Changing a minibinder against a Nocardia MarR regulator

The target, a MarR family transcriptional regulator from Nocardia: MRTSQRSAHPRDETGVPKPLGYWVKHVHDRLESNLAAQLREFGLDRRSWQVLNTIAHGPVDQAAIDRALAPFLDSDEPTVAPYVARLATRGLVQVDHAGYYVLTPEGAALHEPAADRIHAGRLATTAGISPTEYAQLLGLLRRVAENVDAVHAQWK

The starting binder: MVEERYRNTKKWLRKYYSEEETEQIMKEVEELAEEYAKENEDKGITYDEALMFFLIRVSMYVLGYI

Predicted starting complex, target first:
């Protein structure tokens, strides 16, 4: 007897399958919460981590970071300057002789274990999901997003 | 400078992602940069500037948006 229940969905107490919107919100909220918890062990939040990780991948100035982050900054976040300042105050980043931000030795020493912790969390999140399944999941999510955008555009 | 960032970003990705995943991410970054530079040619934005822009965005995301 084949017992695989490939399409079985977790159900609420009424027996109704949970819909797409429930799972999208659930996964998003828990990914954010898990990341925040991992970063807190290093005295970081999401923005300071994004800035630190960006600098870790090579010299950059603030204008370049601000341009790249602009679509994702909230209205109360006009630039990344406060996050850079906090990292600099902690001695994790500095300005090199050419005017670019670079990691200090202490910054590099903090960045590597933080990146490893985040990576371990990513692996745990996708445990039991093959690379092919993951690519299929992303493809389906992209298609849904395109449909949502098209519906949204009808309302101007 | 963008060449060095490209190499470093790829090196970082390979530490945490497979060869296949890394190559797909880098390919999409290149395609986005090409499209962005073409769409903003009238503003004087070069491919290298667009590439730097998207390389920085990859650094911002643990998994990227690709």
């Amino acid at each position: 007897m084949r017992t695989s229940q490939r399409s079985a969905h977790p159900r609420d107490e009424t027996g109704v399958p949970k819909p797409l919107g429930y799972w999208v919100k659930h996964v998003h909220d828990r990914l954010e919460s898990n990341l925040a918890a991992q970063l807190r062990e290093f005295g970081l939040d999401r923005r300071s981590w994004q800035v630190l990780n960006t600098i870790a991948h090579g010299p950059v100035d603030q204008a370049a970071i601000d341009r790249a982050l602009a679509p994702f900054l909230d209205s109360d976040e006009p630039t990344v300057a406060p996050y850079v300042a906090r990292l600099a105050t902690r001695g994790l980043v500095q300005v090199d002789h050419a005017g670019y931000y670079v990691l200090t030795p202490e910054g590099a020493a903090l960045h590597e274990p933080a990146a490893d912790r985040i990576h371990a969390g990513r692996l745990a999140t996708t445990a039991g999901i093959s690379p092919t399944e993951y690519a299929q999941l992303l493809g389906l999510l992209r298609r849904v997003a395109e449909n949502v955008d098209a519906v949204h555009a009808q309302w101007k | 400078m963008v060449e060095e960032r490209y190499r470093n970003t790829k090196k970082w990705l390979r530490k945490y992602y497979s060869e296949e995943e890394t190559e797909q991410i880098m390919k999409e970054v290149e395609e986005l940069a090409e499209e962005y530079a073409k769409e903003n040619e009238d503003k004087g934005i070069t491919y290298d500037e667009a590439l730097m822009f998207f390389l920085i965005r990859v650094s911002m995301y643990v998994l990227g948006y690709i």

The site is mostly helical. The binder's first helix runs past target Thr54, His57 and Gly58 toward Glu112, Asp116 and His119, while its third helix lies against a largely nonpolar patch of target Val60, Ala64, Ala68, Leu69 and Phe72.

All structures and outcomes here come from computation, not from an assay. Each round changes the best binder so far, called the reference, and is compared with it.

In round 1, the binder with p.Ile56Ala/p.Arg57Ala should bind less avidly than the reference. Binder Ile56 packs on target Val60, Ala64 and Ala68, while binder Arg57 hydrogen-bonds to the Ala68 backbone and lies against Pro71 and Phe72. The alanines barely reach this patch, and the pose shifts.

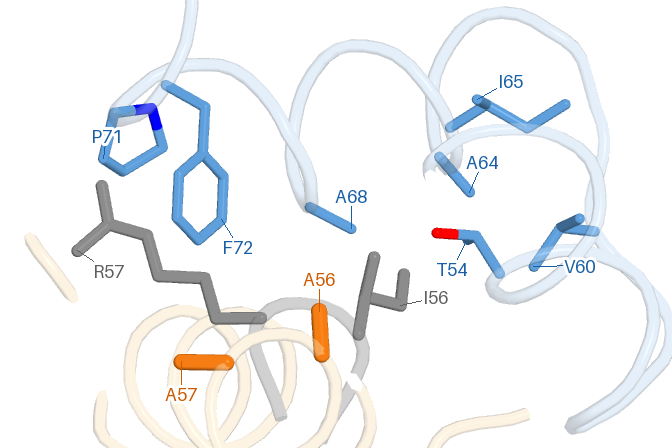
p.Ile56Ala/p.Arg57Ala beside target Val60, Ala68 and Phe72, with old side chains gray, new ones orange and target residues blue. In every panel, a dashed line is a polar contact in that particular model; the description keeps to bonds found in a majority of the models.

Round 2, p.Arg57Met/p.Ser59Met, gives a weaker predicted hit. Met57 still packs on target Ala68 and Phe72 but loses the hydrogen bond. Binder Ser59 bonds to target Asn53 and His57, whereas Met59 only rests on His57. The missing polar contacts may explain the drop.

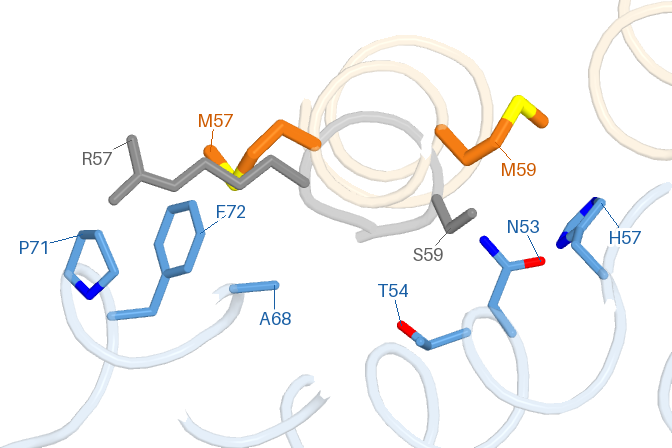
p.Arg57Met/p.Ser59Met near target Asn53, His57, Ala68 and Phe72.

The model estimates that p.Ile56Ala/p.Met60Tyr, in round 3, diminishes binding. Binder Met60 sits among target Gln50, Leu69 and Phe72. Tyrosine keeps Phe72 and bonds to Arg46 but leaves the other two, while Ala56 holds only target Ala68. The pose shifts, and either change could be responsible.

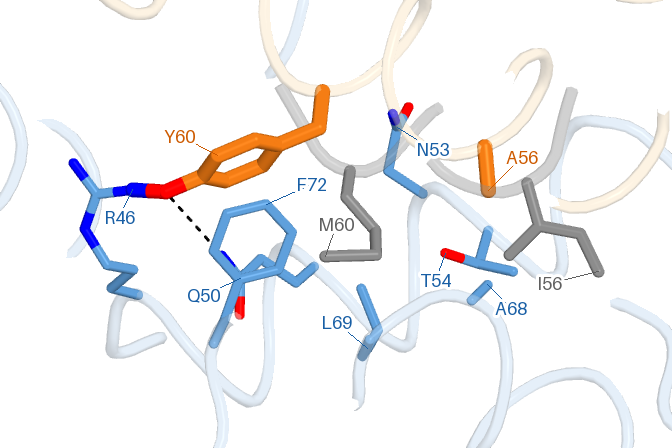
p.Ile56Ala/p.Met60Tyr with target Arg46, Gln50, Leu69 and Phe72.

For round 4, p.Tyr16Gln/p.Ile56Trp, the model expects binding to fall sharply and finds no reliable placement. Binder Tyr16 normally packs on target Ala115 and His119 and bonds to Asp116. Glutamine lacks its ring, and tryptophan may crowd the space Ile56 fills.

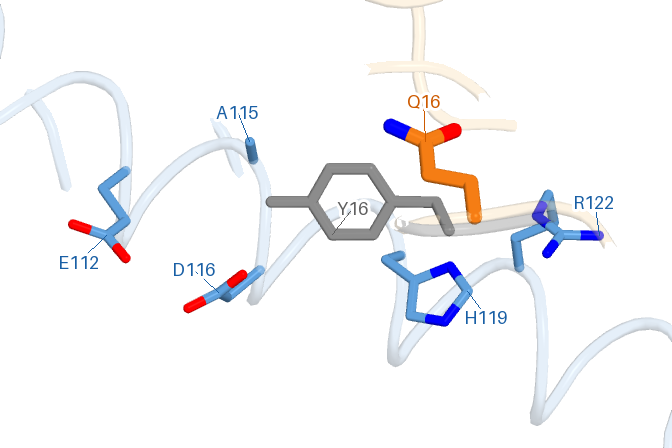
p.Tyr16Gln laid onto the earlier pose, near target Ala115, Asp116 and His119.

With p.Met52Leu/p.Leu63Asp, the round 5 binder should bind about as avidly as the reference, which stays. Position 52 only grazes the target either way. Asp63 bonds to target Asn53 and packs on Trp49, where leucine has no steady contact, but binder Lys15 loses its salt bridge to target Glu112.

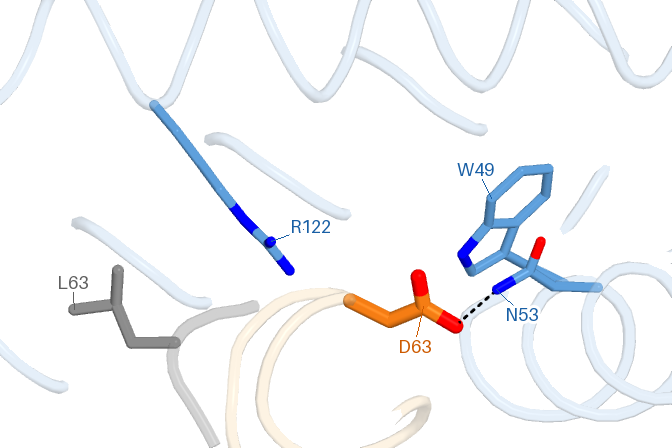
p.Leu63Asp by target Trp49 and Asn53, with the old binder laid onto the new pose.

Round 6, p.Arg5Lys/p.Tyr16His, is a much weaker predicted hit, with no dependable pose. In the reference, binder Arg5 bonds to the backbone of target Thr54 and Gly58. Lysine keeps the charge but lacks arginine's spread of hydrogen-bond donors, though the smaller ring at 16 could equally be at fault.

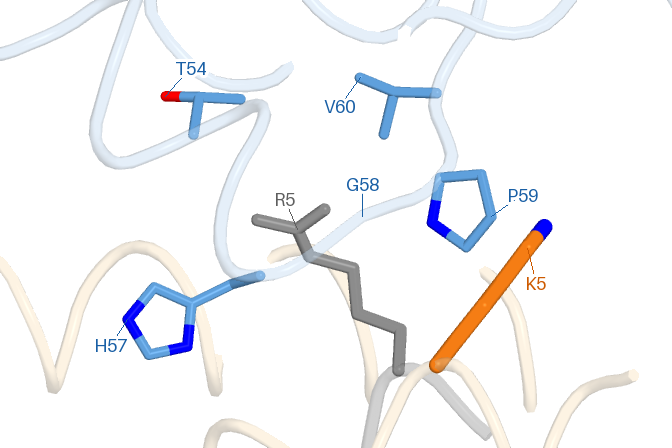
p.Arg5Lys near target Thr54, His57 and Gly58.

In round 7, the model estimates that p.Arg5Glu greatly diminishes binding, again without a trustworthy pose. This isolates position 5. A carboxylate cannot donate hydrogen bonds to the target's backbone carbonyls, and probably repels them.

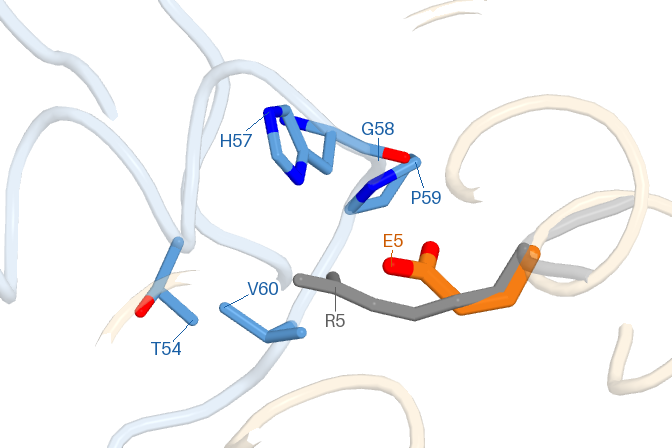
p.Arg5Glu laid onto the earlier pose, by target Thr54 and Gly58.

For p.Arg5Tyr/p.Leu63Thr, in round 8, the model expects binding to hold, and the reference stays. Tyr5 keeps the bond to target Thr54 and packs on His57, Gly58 and Val60, while Thr63 makes only glancing contacts. Position 5 seems to need a donor and a broad surface more than a positive charge.

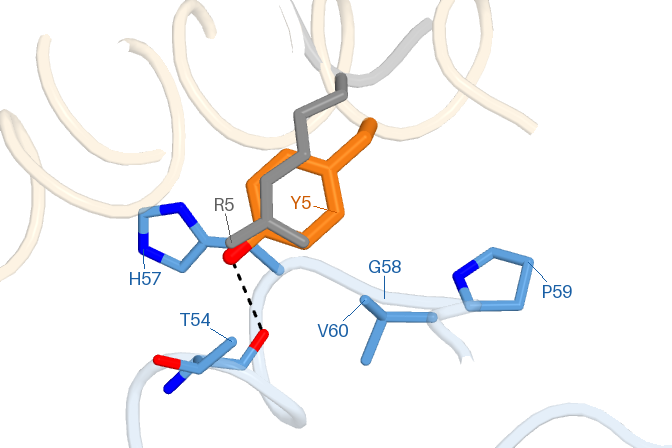
p.Arg5Tyr against target Thr54, His57, Gly58 and Val60.

The round 9 binder, with p.Arg57Phe/p.Ser59Ile, should bind less avidly. Phe57 packs only on target Phe72, and Ile59 only on target His57. As in round 2, nonpolar replacements give up the hydrogen bonds at both positions.

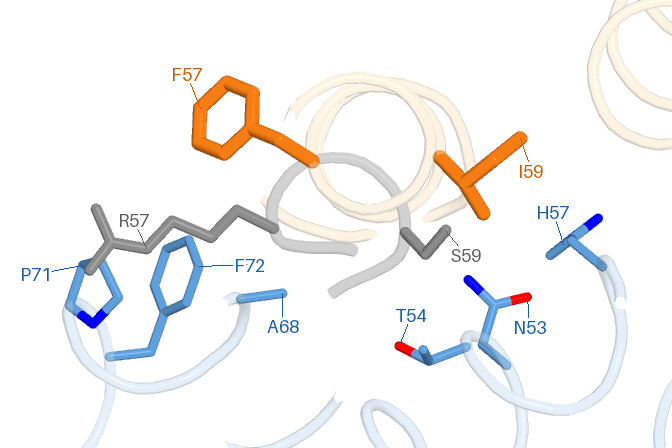
p.Arg57Phe/p.Ser59Ile near target His57, Ala68 and Phe72.

Round 10, p.Ile56Arg, gives a far weaker predicted hit that the model cannot place with confidence. A long, charged side chain probably fits poorly against the valine and alanines that the target offers Ile56.

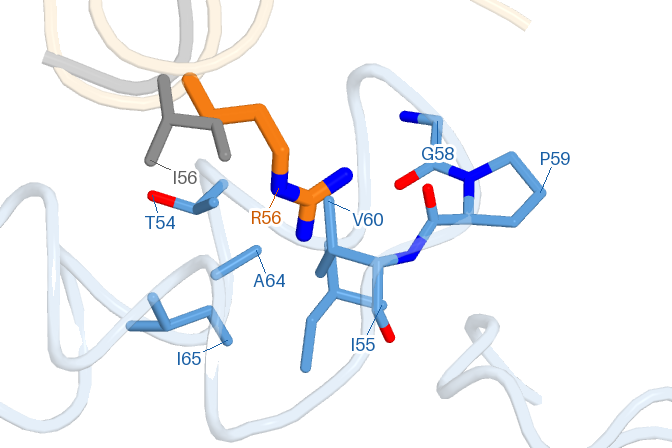
p.Ile56Arg laid onto the earlier pose, near target Val60 and Ala64.

The model estimates that round 11, p.Ile56Ser/p.Met60Ile, reduces binding. Ser56 only brushes target Thr54 and Ala68. Ile60 keeps target Leu69 and Phe72 but loses Gln50, so both positions cover less of the site.

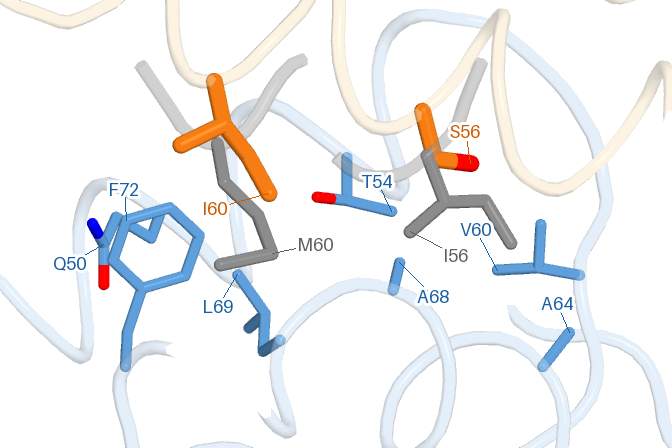
p.Ile56Ser/p.Met60Ile with target Gln50, Ala68, Leu69 and Phe72.

For round 12, p.Glu4Ile/p.Phe53Leu, the model expects binding to rise. Position 4 has no steady contact before or after, and Leu53 packs on target Arg67 and Ala68 just as phenylalanine does, so these contacts don't explain the gain. Elsewhere, binder Thr9 gains a hydrogen bond to target His57. Both changes enter the reference.

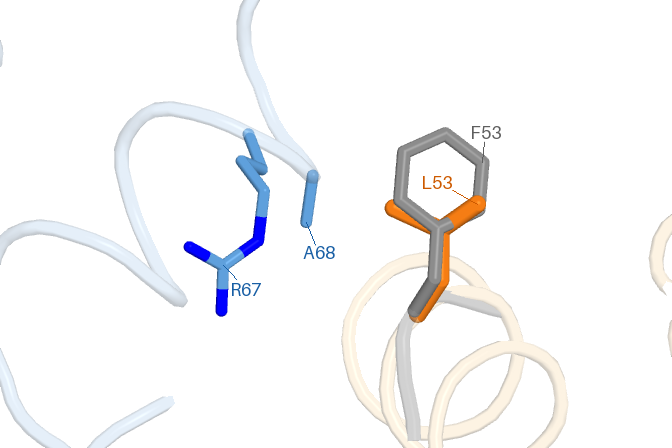
p.Phe53Leu beside target Arg67 and Ala68.

In round 13, the binder with p.Ile56Glu/p.Met60Asn should bind less avidly than this new reference. Glu56 brings a charge against target Ala64 and Ala68. Asn60 bonds to target Asn53 and Thr54 but leaves Leu69 and Phe72. The new bonds apparently cannot make up for the lost nonpolar packing.

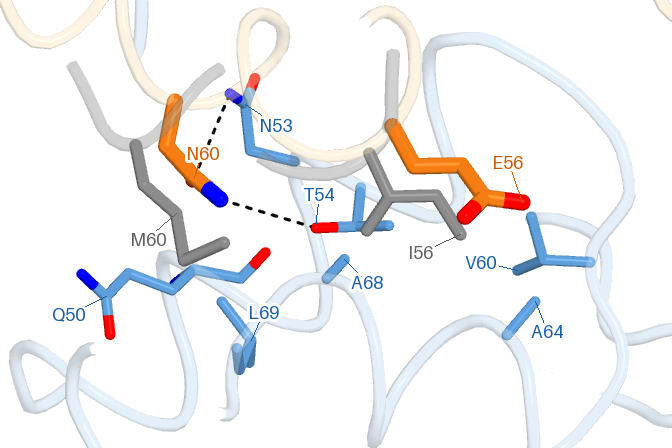
p.Ile56Glu/p.Met60Asn among target Asn53, Thr54, Ala68 and Leu69.

Round 14, p.Lys15Gln, is a comparable predicted hit and is not kept. Binder Lys15 forms salt bridges with target Glu112 and Asp116, while glutamine merely skims His119. Those bridges seem to add little, perhaps because water competes for the charges.

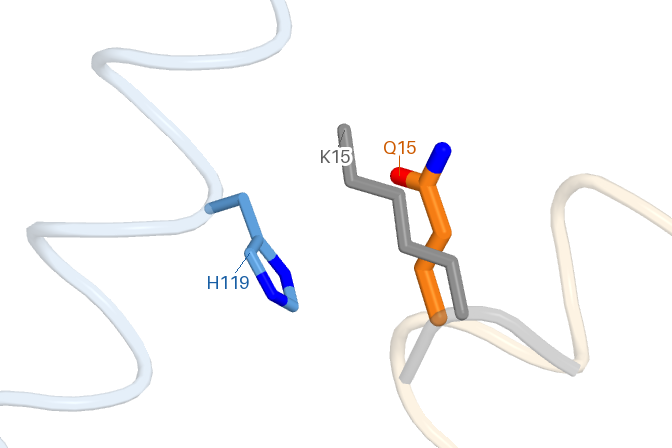
p.Lys15Gln near target His119, with the old binder laid onto the new pose.

The model estimates that p.Asn8His, in round 15, weakens binding. Binder Asn8 bonds to the backbone of target His57, but the bulkier histidine hardly makes contact. Neighbouring Thr9 loses its bond to His57 too, suggesting that the two depend on the same close fit.

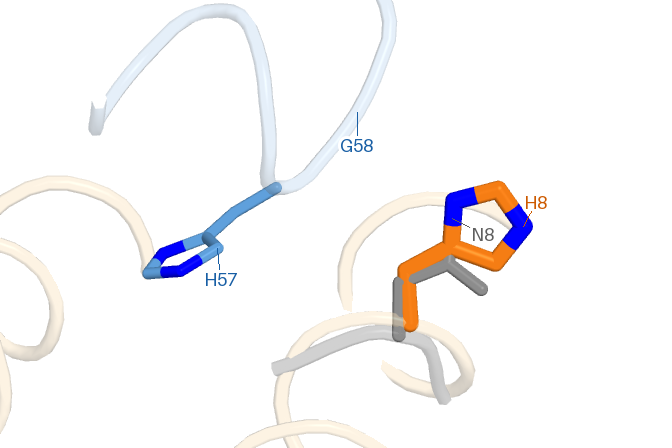
p.Asn8His beside target His57 and Gly58.

For round 16, p.Tyr16Arg/p.Ile56Phe, the model expects binding to fall. Arg16 keeps tyrosine's packing partners and forms a salt bridge with target Asp116, which binder Lys15 then loses. Phe56 trades target Ala64 for Val60. Both remain well engaged, so the contacts offer no clear cause.

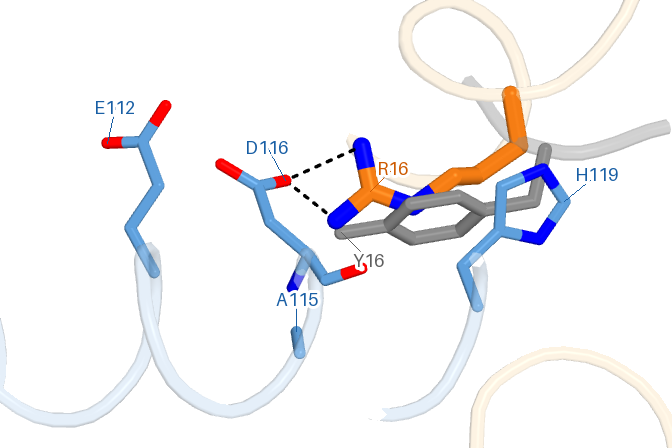
p.Tyr16Arg with target Ala115, Asp116 and His119.

With p.Met52Arg/p.Met60Phe, the round 17 binder should bind more avidly. Arg52 has only passing contacts, where methionine packs on target Val60. Phe60 keeps target Gln50 and Leu69 and reaches Arg47 in place of Phe72. Its ring may fill this space better, but neither change is tested alone. Both are carried forward.

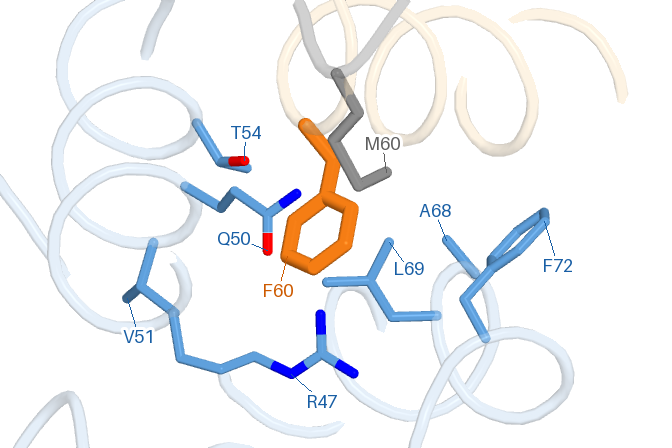
p.Met60Phe among target Arg47, Gln50 and Leu69.

Round 18, p.Leu63Ala, gives a much stronger predicted hit and becomes the reference. Binder Leu63 by now packs on target Ala115 and Ile118. Alanine instead settles against target Trp49, Gln50 and Asn53, and its backbone bonds to Trp49. Binder Trp12 also gains a bond to target Asn53, and Ile66 reaches target Asn34. A side chain smaller than the aspartate and threonine tried earlier probably lets the helix end sit closer.

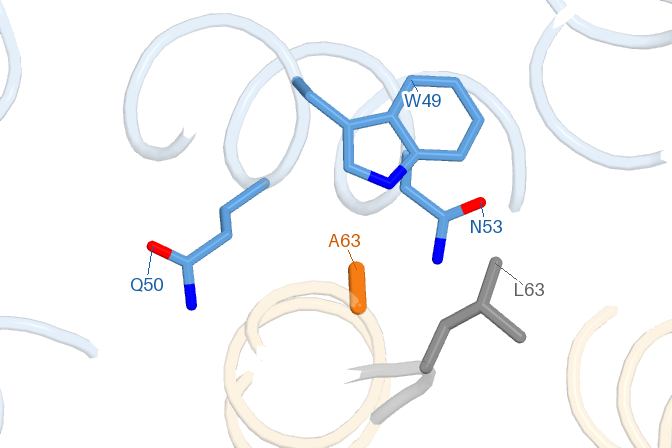
p.Leu63Ala against target Trp49, Gln50 and Asn53, with the old binder laid onto the new pose.

In round 19, the model estimates that p.Thr9Lys greatly diminishes binding. Binder Thr9 hydrogen-bonds to target His57, while lysine only packs on it. The pose shifts, binder Trp12 leaves target Asn53, and binder Arg52 comes close to the like charge of target Arg67. Lysine is probably too long for this spot.

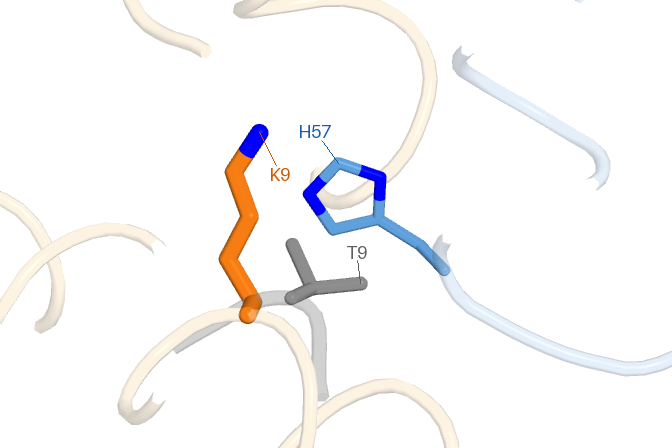
p.Thr9Lys beside target His57.

The best design is the one from round 18, carrying p.Glu4Ile/p.Met52Arg/p.Phe53Leu/p.Met60Phe/p.Leu63Ala. It has a confidently modelled interface and is predicted to bind far better than the start.

Its sequence: MVEIRYRNTKKWLRKYYSEEETEQIMKEVEELAEEYAKENEDKGITYDEALRLFLIRVSFYVAGYI

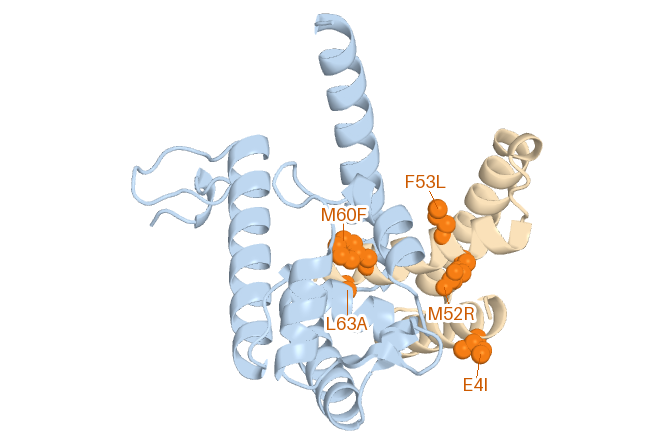
The final complex, with the target pale blue, the binder pale orange and side chains that differ from the start as orange spheres.

The predictions favor a binder that surrounds target His57 with well-fitted partners: a broad hydrogen-bond donor such as arginine or tyrosine at 5, small polar residues at 8, 9 and 59, and Trp12 packed alongside. Glutamate at 5, histidine at 8 and lysine at 9 each lower predicted binding on their own.

On the third helix, they favor isoleucine at 56 for the target's nonpolar patch, arginine at 57 for the Ala68 backbone, and a large nonpolar residue at 60, phenylalanine in the best design. Small, charged or aromatic replacements at 56 are best avoided, though only arginine is tested alone. Alanine at 63, against target Trp49, Gln50 and Asn53, brings the clearest predicted gain. Tyr16 looks worth keeping beside target Asp116 and His119, on evidence from paired changes only, while the salt bridges of Lys15 appear dispensable.